# Mutating a minibinder against endoribonuclease YbeY

The target was endoribonuclease YbeY from Campylobacter fetus subsp. fetus.

Target sequence: MIICNDSYPSVLDKIADMLTKAEVELVFVSNEEMREINRDKRGMDKTTDVLSFPLTYVPHFPIGSIVINTDLASSKALELGHSTDDEIALLFTHGLLHILGFDHENDDGEMRRKEISIMEHMGLPKSLIVRNGC

Starting binder sequence: MRKFDFKFFVLLHQLKDGIFRPMGFVTVIEDGEEQVLQFRARKDEGEEPMILLASMKGEELDEELVEAVKKEAEKLIKELQ

A model of the two together, with the target as the first chain:
């Protein structure tokens, strides 16, 4: 279940239901807000597209939080020719897999394959899959 | 007695069906040193608040620091309601 104060693409509920029965928090921020979070909470004076904050399991609390930079999501969506909502779906999937313990640096490509599988299962655009540096 | 200062940063707070669920971070300052923690709270109507603190990297937290943060978080919960 997604805990969010804003409206969000309905496909995110389907993605979350495929992956977990737990609650996950979702927050949309501006580019400036993301830079502030990165600087003040992680010691990095830069912006990024998505951040994840995993939590140890505690009953009645979410398993973590996903913070999405909607300014960068819009920018990237325009560059690649798909909607911002489509880009948000990829970023959410990426963030949720991290919360669930996937690690793309040490996983022999498993996280990447899982992302592709989910994007294809949801019928999302191939431009989410065919991208350099992801 | 150890002295702590606190700066709360709330990213999400929601009241739904009588449930108040603030979420964010707290910067704890002791002797000029800063430590950032994740914080969550849950206050169901008619119940005592539940507060969860977690380090940014999964380290164990000092019990005296945790107790001090929880007391300050309880004040924040009252202010946000």
């Amino acid at each position: 279940m997604i805990i969010c104060n804003d409206s969000y693409p309905s496909v995110l509920d389907k993605i979350a239901d495929m992956l977990t029965k737990a609650e996950v928090e979702l927050v949309f921020v501006s580019n400036e807000e993301m830079r502030e979070i990165n600087r003040d909470k992680r010691g990095m004076d830069k912006t990024t597209d998505v951040l994840s904050f995993p939590l140890t399991y505690v009953p009645h609390f979410p398993i973590g939080s996903i913070v999405i930079n909607t300014d960068l999501a819009s920018s990237k969506a325009l560059e690649l020719g798909h909607s911002t909502d489509d880009e948000i779906a990829l970023l959410f999937t990426h963030g949720l897999l991290h919360i669930l313990g996937f690690d793309h640096e040490n996983d022999d490509g498993e996280m990447r394959r899982k992302e592709i599988s989910i994007m294809e299962h949801m019928g999302l655009p191939k431009s989410l899959i065919v991208r350099n540096g992801c | 007695m150890r002295k702590f200062d606190f700066k709360f940063f709330v990213l999400l707070h929601q009241l739904k069906d009588g449930i108040f669920r603030p979420m964010g971070f707290v910067t704890v300052i002791e002797d000029g040193e800063e430590q950032v923690l994740q914080f969550r709270a849950r206050k169901d109507e008619g119940e005592e608040p539940m507060i969860l603190l977690a380090s940014m990297k999964g380290e164990e937290l000092d019990e005296e620091l945790v107790e001090a943060v929880k007391k300050e978080a309880e004040k924040l919960i009252k202010e946000l309601q």

All structures and binding effects described here were predicted by computation, and none was measured.

## The binder's sheet opposite target Glu25 and Phe61

In round 1, predicted affinity after the binder mutations Leu11Met+Met23Gln stood below that of the reference, meaning the best design so far, here the starting one. Met11 touched target Ile37 as leucine had, and Gln23 lay against target Glu25 as methionine had. With the partners unchanged, the contacts did not explain the decline.

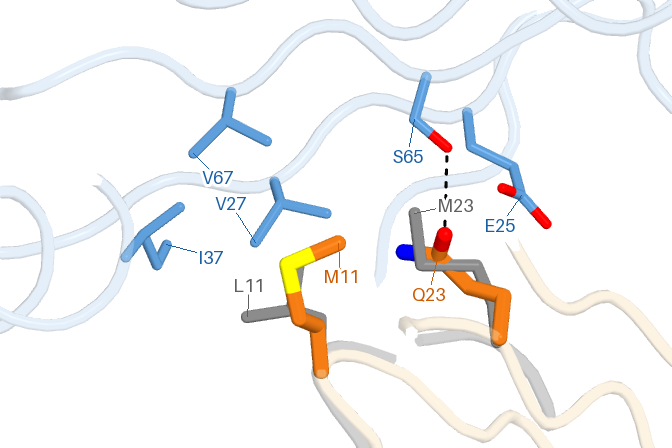
Leu11Met+Met23Gln near target Glu25, Val27 and Ile37, with old side chains in gray, new ones in orange and target residues in blue. Each close-up shows one of several predicted models, with close polar atoms joined by dashes; the text counts only contacts that most of the models share.

For Arg42Phe in round 2, the model expected binding to fall. The arginine, on the binder's fourth strand, had rested against target Phe61 and hydrogen-bonded to the backbone of target His60. Phenylalanine met target Phe61 and Pro62, but its side chain could not form that bond. Added nonpolar contact apparently did not make up for the changes here and along the first strand, where binder Leu12 left target Glu25.

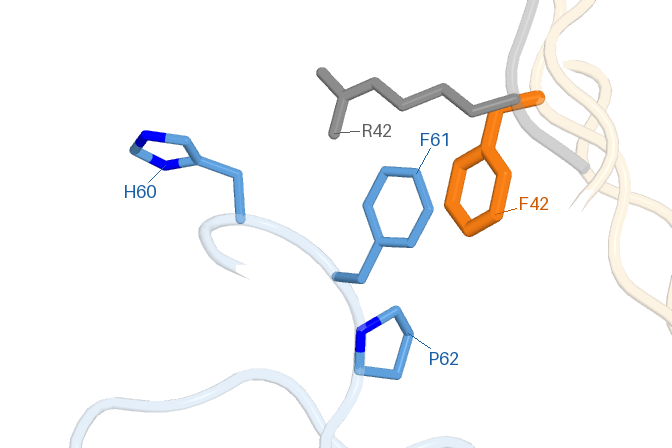
Arg42Phe beside target His60, Phe61 and Pro62.

Arg40Tyr, in round 3, seemed to hurt predicted binding. Also on the fourth strand, Arg40 had formed a salt bridge with target Glu25 and a hydrogen bond to target Ser65. Tyrosine kept that hydrogen bond, stayed against target Leu55 and Phe61 and reached Pro62, but gave up the salt bridge. Binder His13 and Gln38 lost hydrogen bonds too, suggesting that the large ring disturbed the wider fit.

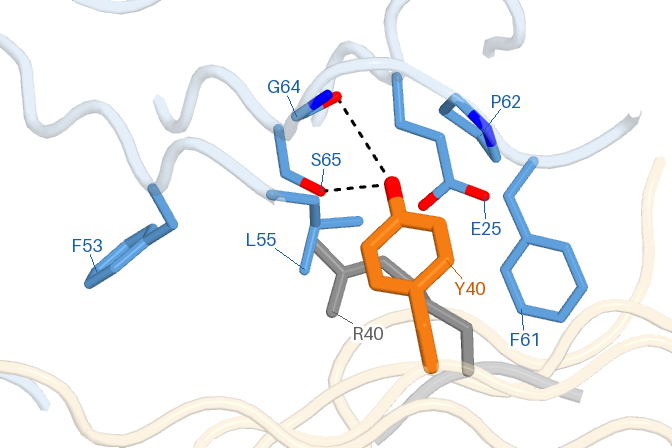
Arg40Tyr among target Glu25, Leu55, Phe61, Pro62 and Ser65.

## Contacts near target Asn5, Lys41 and Pro54

In round 4, the computed affinity of Gln14Arg+Gln38Ser came out far behind the reference. Binder Gln14, on the first strand, had only grazed target Ile3, Cys4 and Asn5, while Gln38, on the fourth, had hydrogen-bonded to the backbone of target Pro54. Serine may have been too short for that bond, but the variant could not be placed reliably on the target, so the cause remained open.

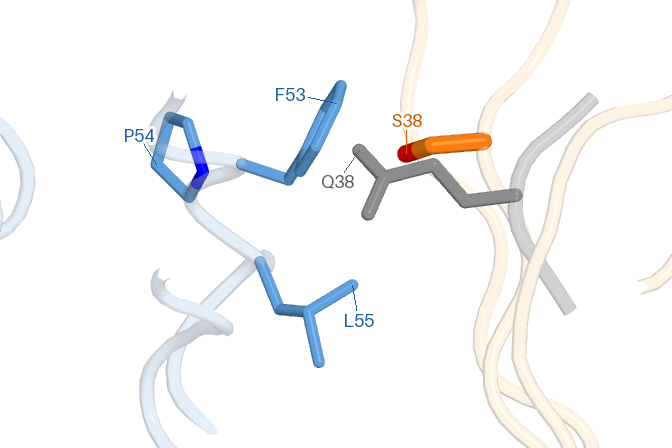
Gln38Ser beside target Phe53, Pro54 and Leu55.

Predicted affinity after Arg21Asp+Val36Ile, in round 5, stood far below that of the reference. Arg21, on the binder's second strand, had formed a salt bridge with target Glu23, and Val36, on the fourth, had touched target Lys41. No trustworthy bound arrangement emerged. Repulsion between the new aspartate and the glutamate was a plausible cause, although the bulkier isoleucine could not be excluded.

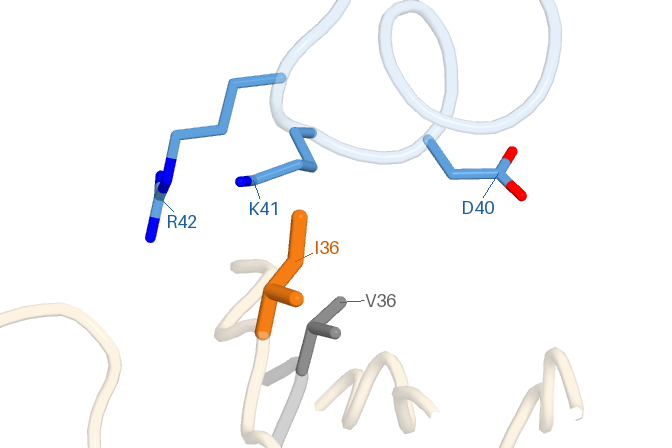
Val36Ile beside target Asp40, Lys41 and Arg42.

For Leu12Tyr+Gln38His in round 6, binding was expected to weaken. On the first strand, leucine had contacted target Asn5 and Glu25, whereas tyrosine contacted Asn5 and Val27. Binder His38 leaned on target Phe53 in place of glutamine's hydrogen bond to the Pro54 backbone. That lost bond may have mattered, but neither mutation was tested alone.

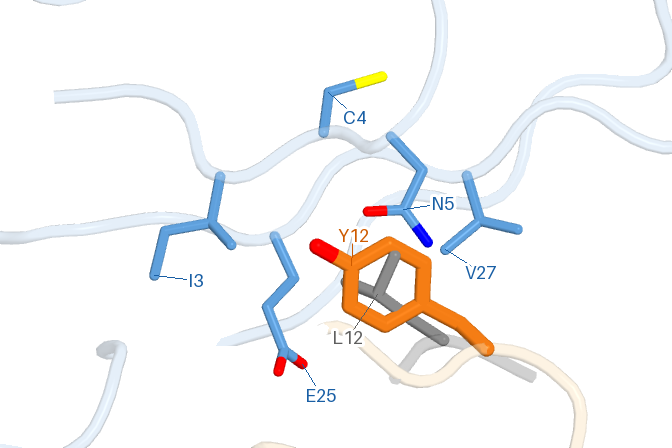
Leu12Tyr near target Ile3, Asn5, Glu25 and Val27.

Round 7 brought Phe25Tyr, which appeared to harm modelled binding. Either ring, projecting from the third strand, sat against target Lys41 and Phe53. Elsewhere, binder Val36 left target Lys41, and binder Gln38 and Arg42 lost their hydrogen bonds to the target backbone. The added hydroxyl gained no bond to the target and may have nudged the sheet out of position.

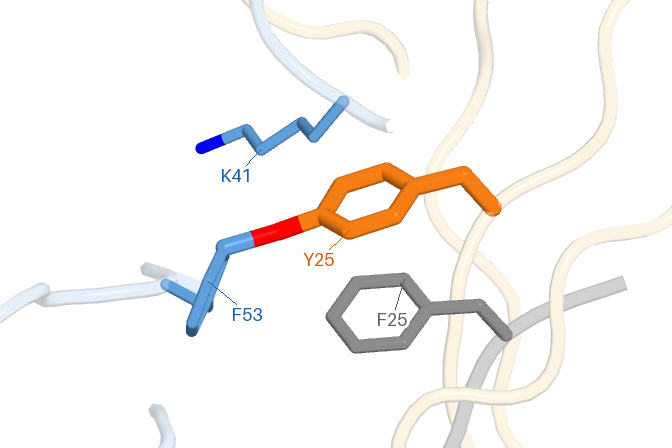
Phe25Tyr beside target Lys41 and Phe53.

## The target loop from Leu55 to Phe61

In round 8, the predicted affinity of Ala54Gln came out ahead of the reference. Alanine, on the fifth strand, had scarcely reached target Leu55. Glutamine lay along target Leu55 and Thr56 and hydrogen-bonded to the Thr56 backbone. Its length and polar tip probably suited this loop well enough to outweigh losses elsewhere, including the bond from binder Arg42 to target His60. This variant became the reference.

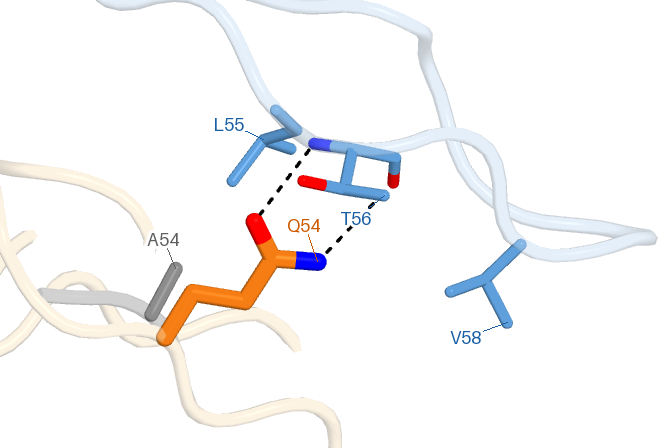
Ala54Gln beside target Leu55, Thr56 and Val58.

Computed affinity after Arg40His, in round 9, stood below that of the new reference. Histidine still touched target Leu55 and Phe61 and bonded to Ser65, but the salt bridge to target Glu25 became a hydrogen bond. As with tyrosine at this position, binder His13 and Gln38 lost their bonds to target Asn5 and Pro54, so part of the cost may have arisen away from the mutation.

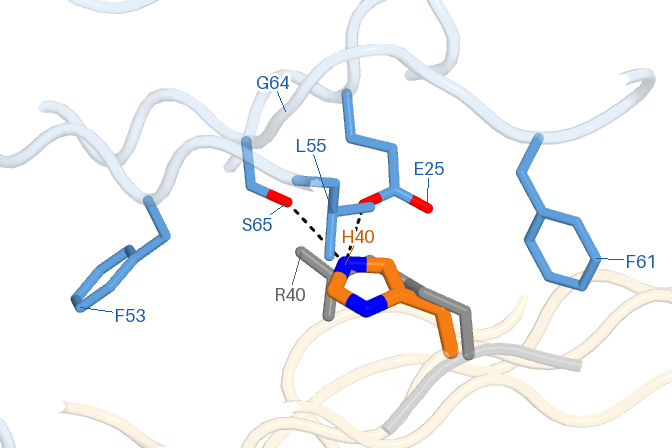
Arg40His among target Glu25, Leu55, Phe61 and Ser65.

For Met23His+Ala41Arg in round 10, the model expected binding to fall sharply. Where methionine had simply touched target Glu25, His23 hydrogen-bonded to target Glu25 and Ser65 and reached Leu55. Binder position 41 remained at the fringe of target Phe61. Meanwhile, binder Arg40 lost its own bond to Ser65, and binder Met50 left Phe61. Histidine may have competed with Arg40 for partners, though Arg41 could also have contributed.

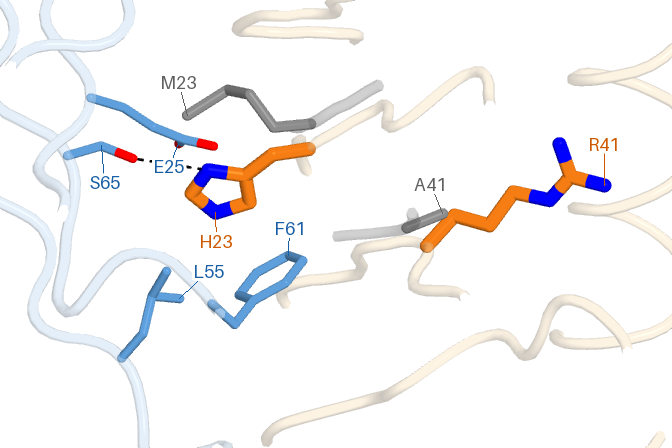
Met23His+Ala41Arg with target Glu25, Leu55, Phe61 and Ser65.

## Along the binder's first strand

Phe9Tyr, in round 11, seemed to matter little for predicted binding and was not kept. Both rings rested on Ile37 and Lys41 of the target helix, suggesting that the hydroxyl was tolerated but had nothing to add.

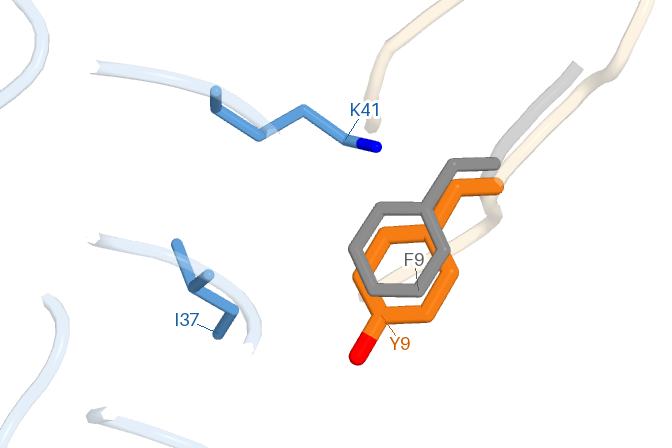
Phe9Tyr beside target Ile37 and Lys41.

In round 12, the modelled affinity of Gln14Thr+Gln38Val came out behind the reference. Thr14 settled against target Ile3, which glutamine had only brushed. Val38 hardly reached target Phe53 and lacked glutamine's contact with target Leu55 and its bond to Pro54. Binder Gln54 also lost its bond to the target Thr56 backbone. Every replacement of Gln38 had accompanied a predicted decline, hinting that its long, polar side chain mattered, though always alongside another mutation.

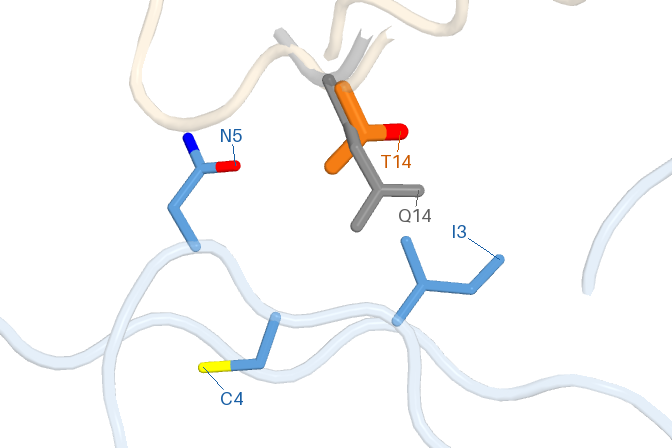
Gln14Thr beside target Ile3, Cys4 and Asn5.

## Around target Glu25 and Ser65

Predicted affinity after Met23Ser, in round 13, stood above that of the reference. On the second strand, serine replaced methionine's simple contact with target Glu25 by a hydrogen bond. Binder Leu11 also gained contact with target Val67, and binder Gln14 bonded to the target Cys4 backbone. A hydroxyl suits a carboxylate, but histidine had bonded to Glu25 too, so serine's small size probably helped. The mutation joined Ala54Gln in the reference.

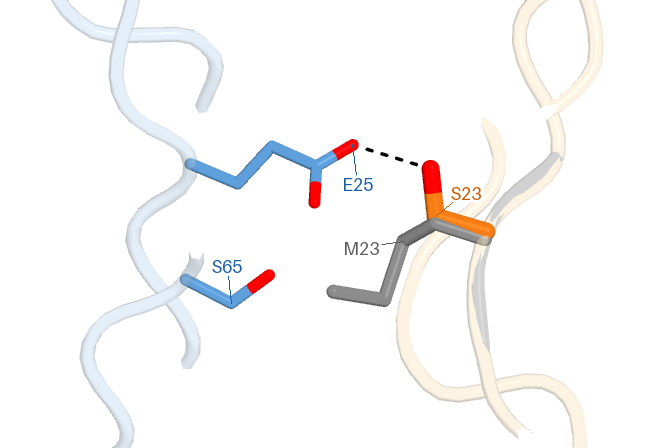
Met23Ser beside target Glu25 and Ser65.

For Pro22Ile+Arg40His in round 14, the model expected binding to rise. Neither proline nor isoleucine at position 22 made steady contact with the target. His40 stayed against target Leu55 and Phe61 without arginine's links to Glu25 and Ser65. Binder Leu12 shifted from target Asn5 and Glu25 to Val27, binder Gln14 switched its bond to Asn5, and binder Val36 met target Lys41.

Arg40His alone had lowered predicted affinity, so its setting seemed important. Isoleucine generally suits a strand better than proline, and binder Ser23 now supplied a partner for target Glu25, but neither explanation was isolated. Both mutations were carried forward.

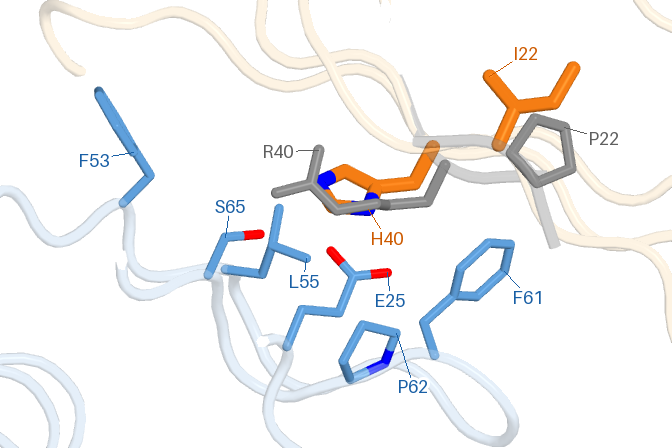
Pro22Ile+Arg40His with target Glu25, Leu55, Phe61 and Ser65.

## Toward the binder's amino terminus

Phe9His, in round 15, appeared to leave predicted binding about the same and was not kept. Histidine retained contact with target Lys41 but not Ile37, and binder Leu11 left target Val67. The position apparently tolerated a smaller, more polar ring.

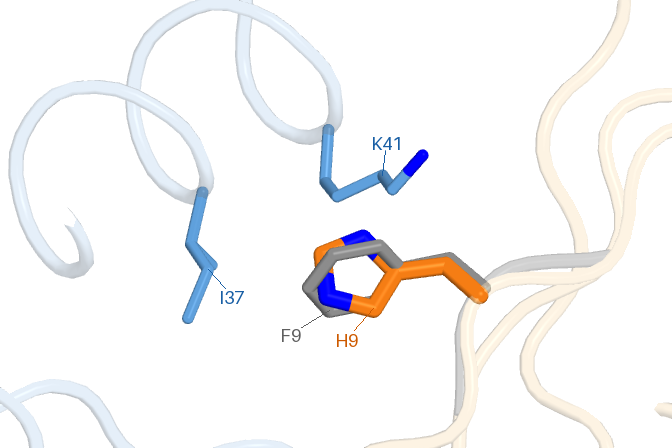
Phe9His beside target Ile37 and Lys41.

In round 16, the computed affinity of Asp5Glu came out about even with the reference. Neither side chain on this part of the first strand held a lasting contact with the target, and the charge was unchanged, which probably explained the result. Aspartate stayed.

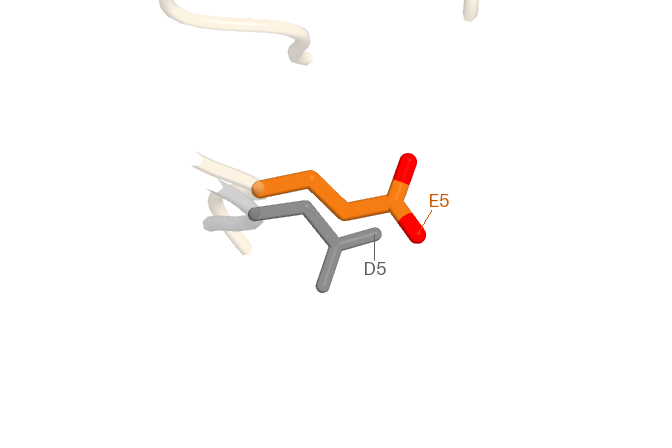
Asp5Glu, with no target residue near enough to be drawn.

## What the predictions favored across the interface

The best design came from round 14 and carried Pro22Ile+Met23Ser+Arg40His+Ala54Gln. Its predicted binding was far better than that of the starting design, and its interface was modelled with confidence.

Final binder sequence: MRKFDFKFFVLLHQLKDGIFRISGFVTVIEDGEEQVLQFHARKDEGEEPMILLQSMKGEELDEELVEAVKKEAEKLIKELQ

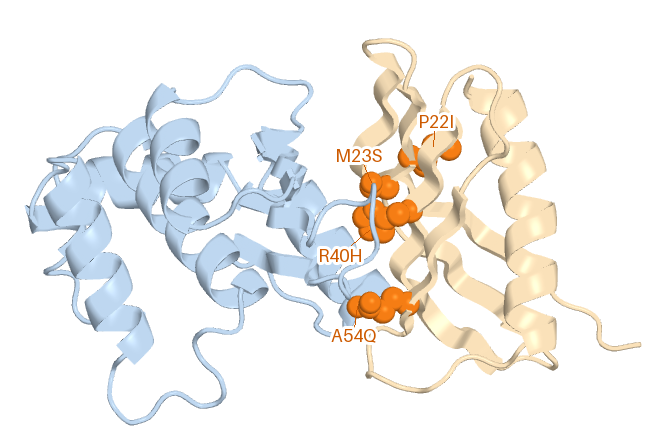
The whole final complex, with the target in pale blue, the binder in pale orange and side chains that differ from the start as orange spheres.

The predictions favored a sheet combining nonpolar contact with well-placed hydrogen bonds. Binder Phe9, Phe25, Val36 and Met56 covered the patch formed by target Ile37, Lys41 and Phe53. Binder Leu11 and Leu12 met target Val27, while binder His40, Met50 and Leu52 gathered around target Phe61. The clearest preferences were for glutamine at binder position 54, long enough to bond to the backbone of the target loop, and a small hydroxyl side chain at 23, facing target Glu25. Histidine at 40 was favored only in the company of Ile22 and Ser23.

The predictions also supported keeping binder Arg42 by the target His60 backbone and, on evidence from paired mutations, binder Gln38 by target Pro54 and binder Arg21 opposite target Glu23. They argued against tyrosine at binder positions 25 and 40 and phenylalanine at 42, and less directly against an acid at 21 or a larger polar residue at 23. Exchanging rings at position 9, or acids at position 5, made little predicted difference.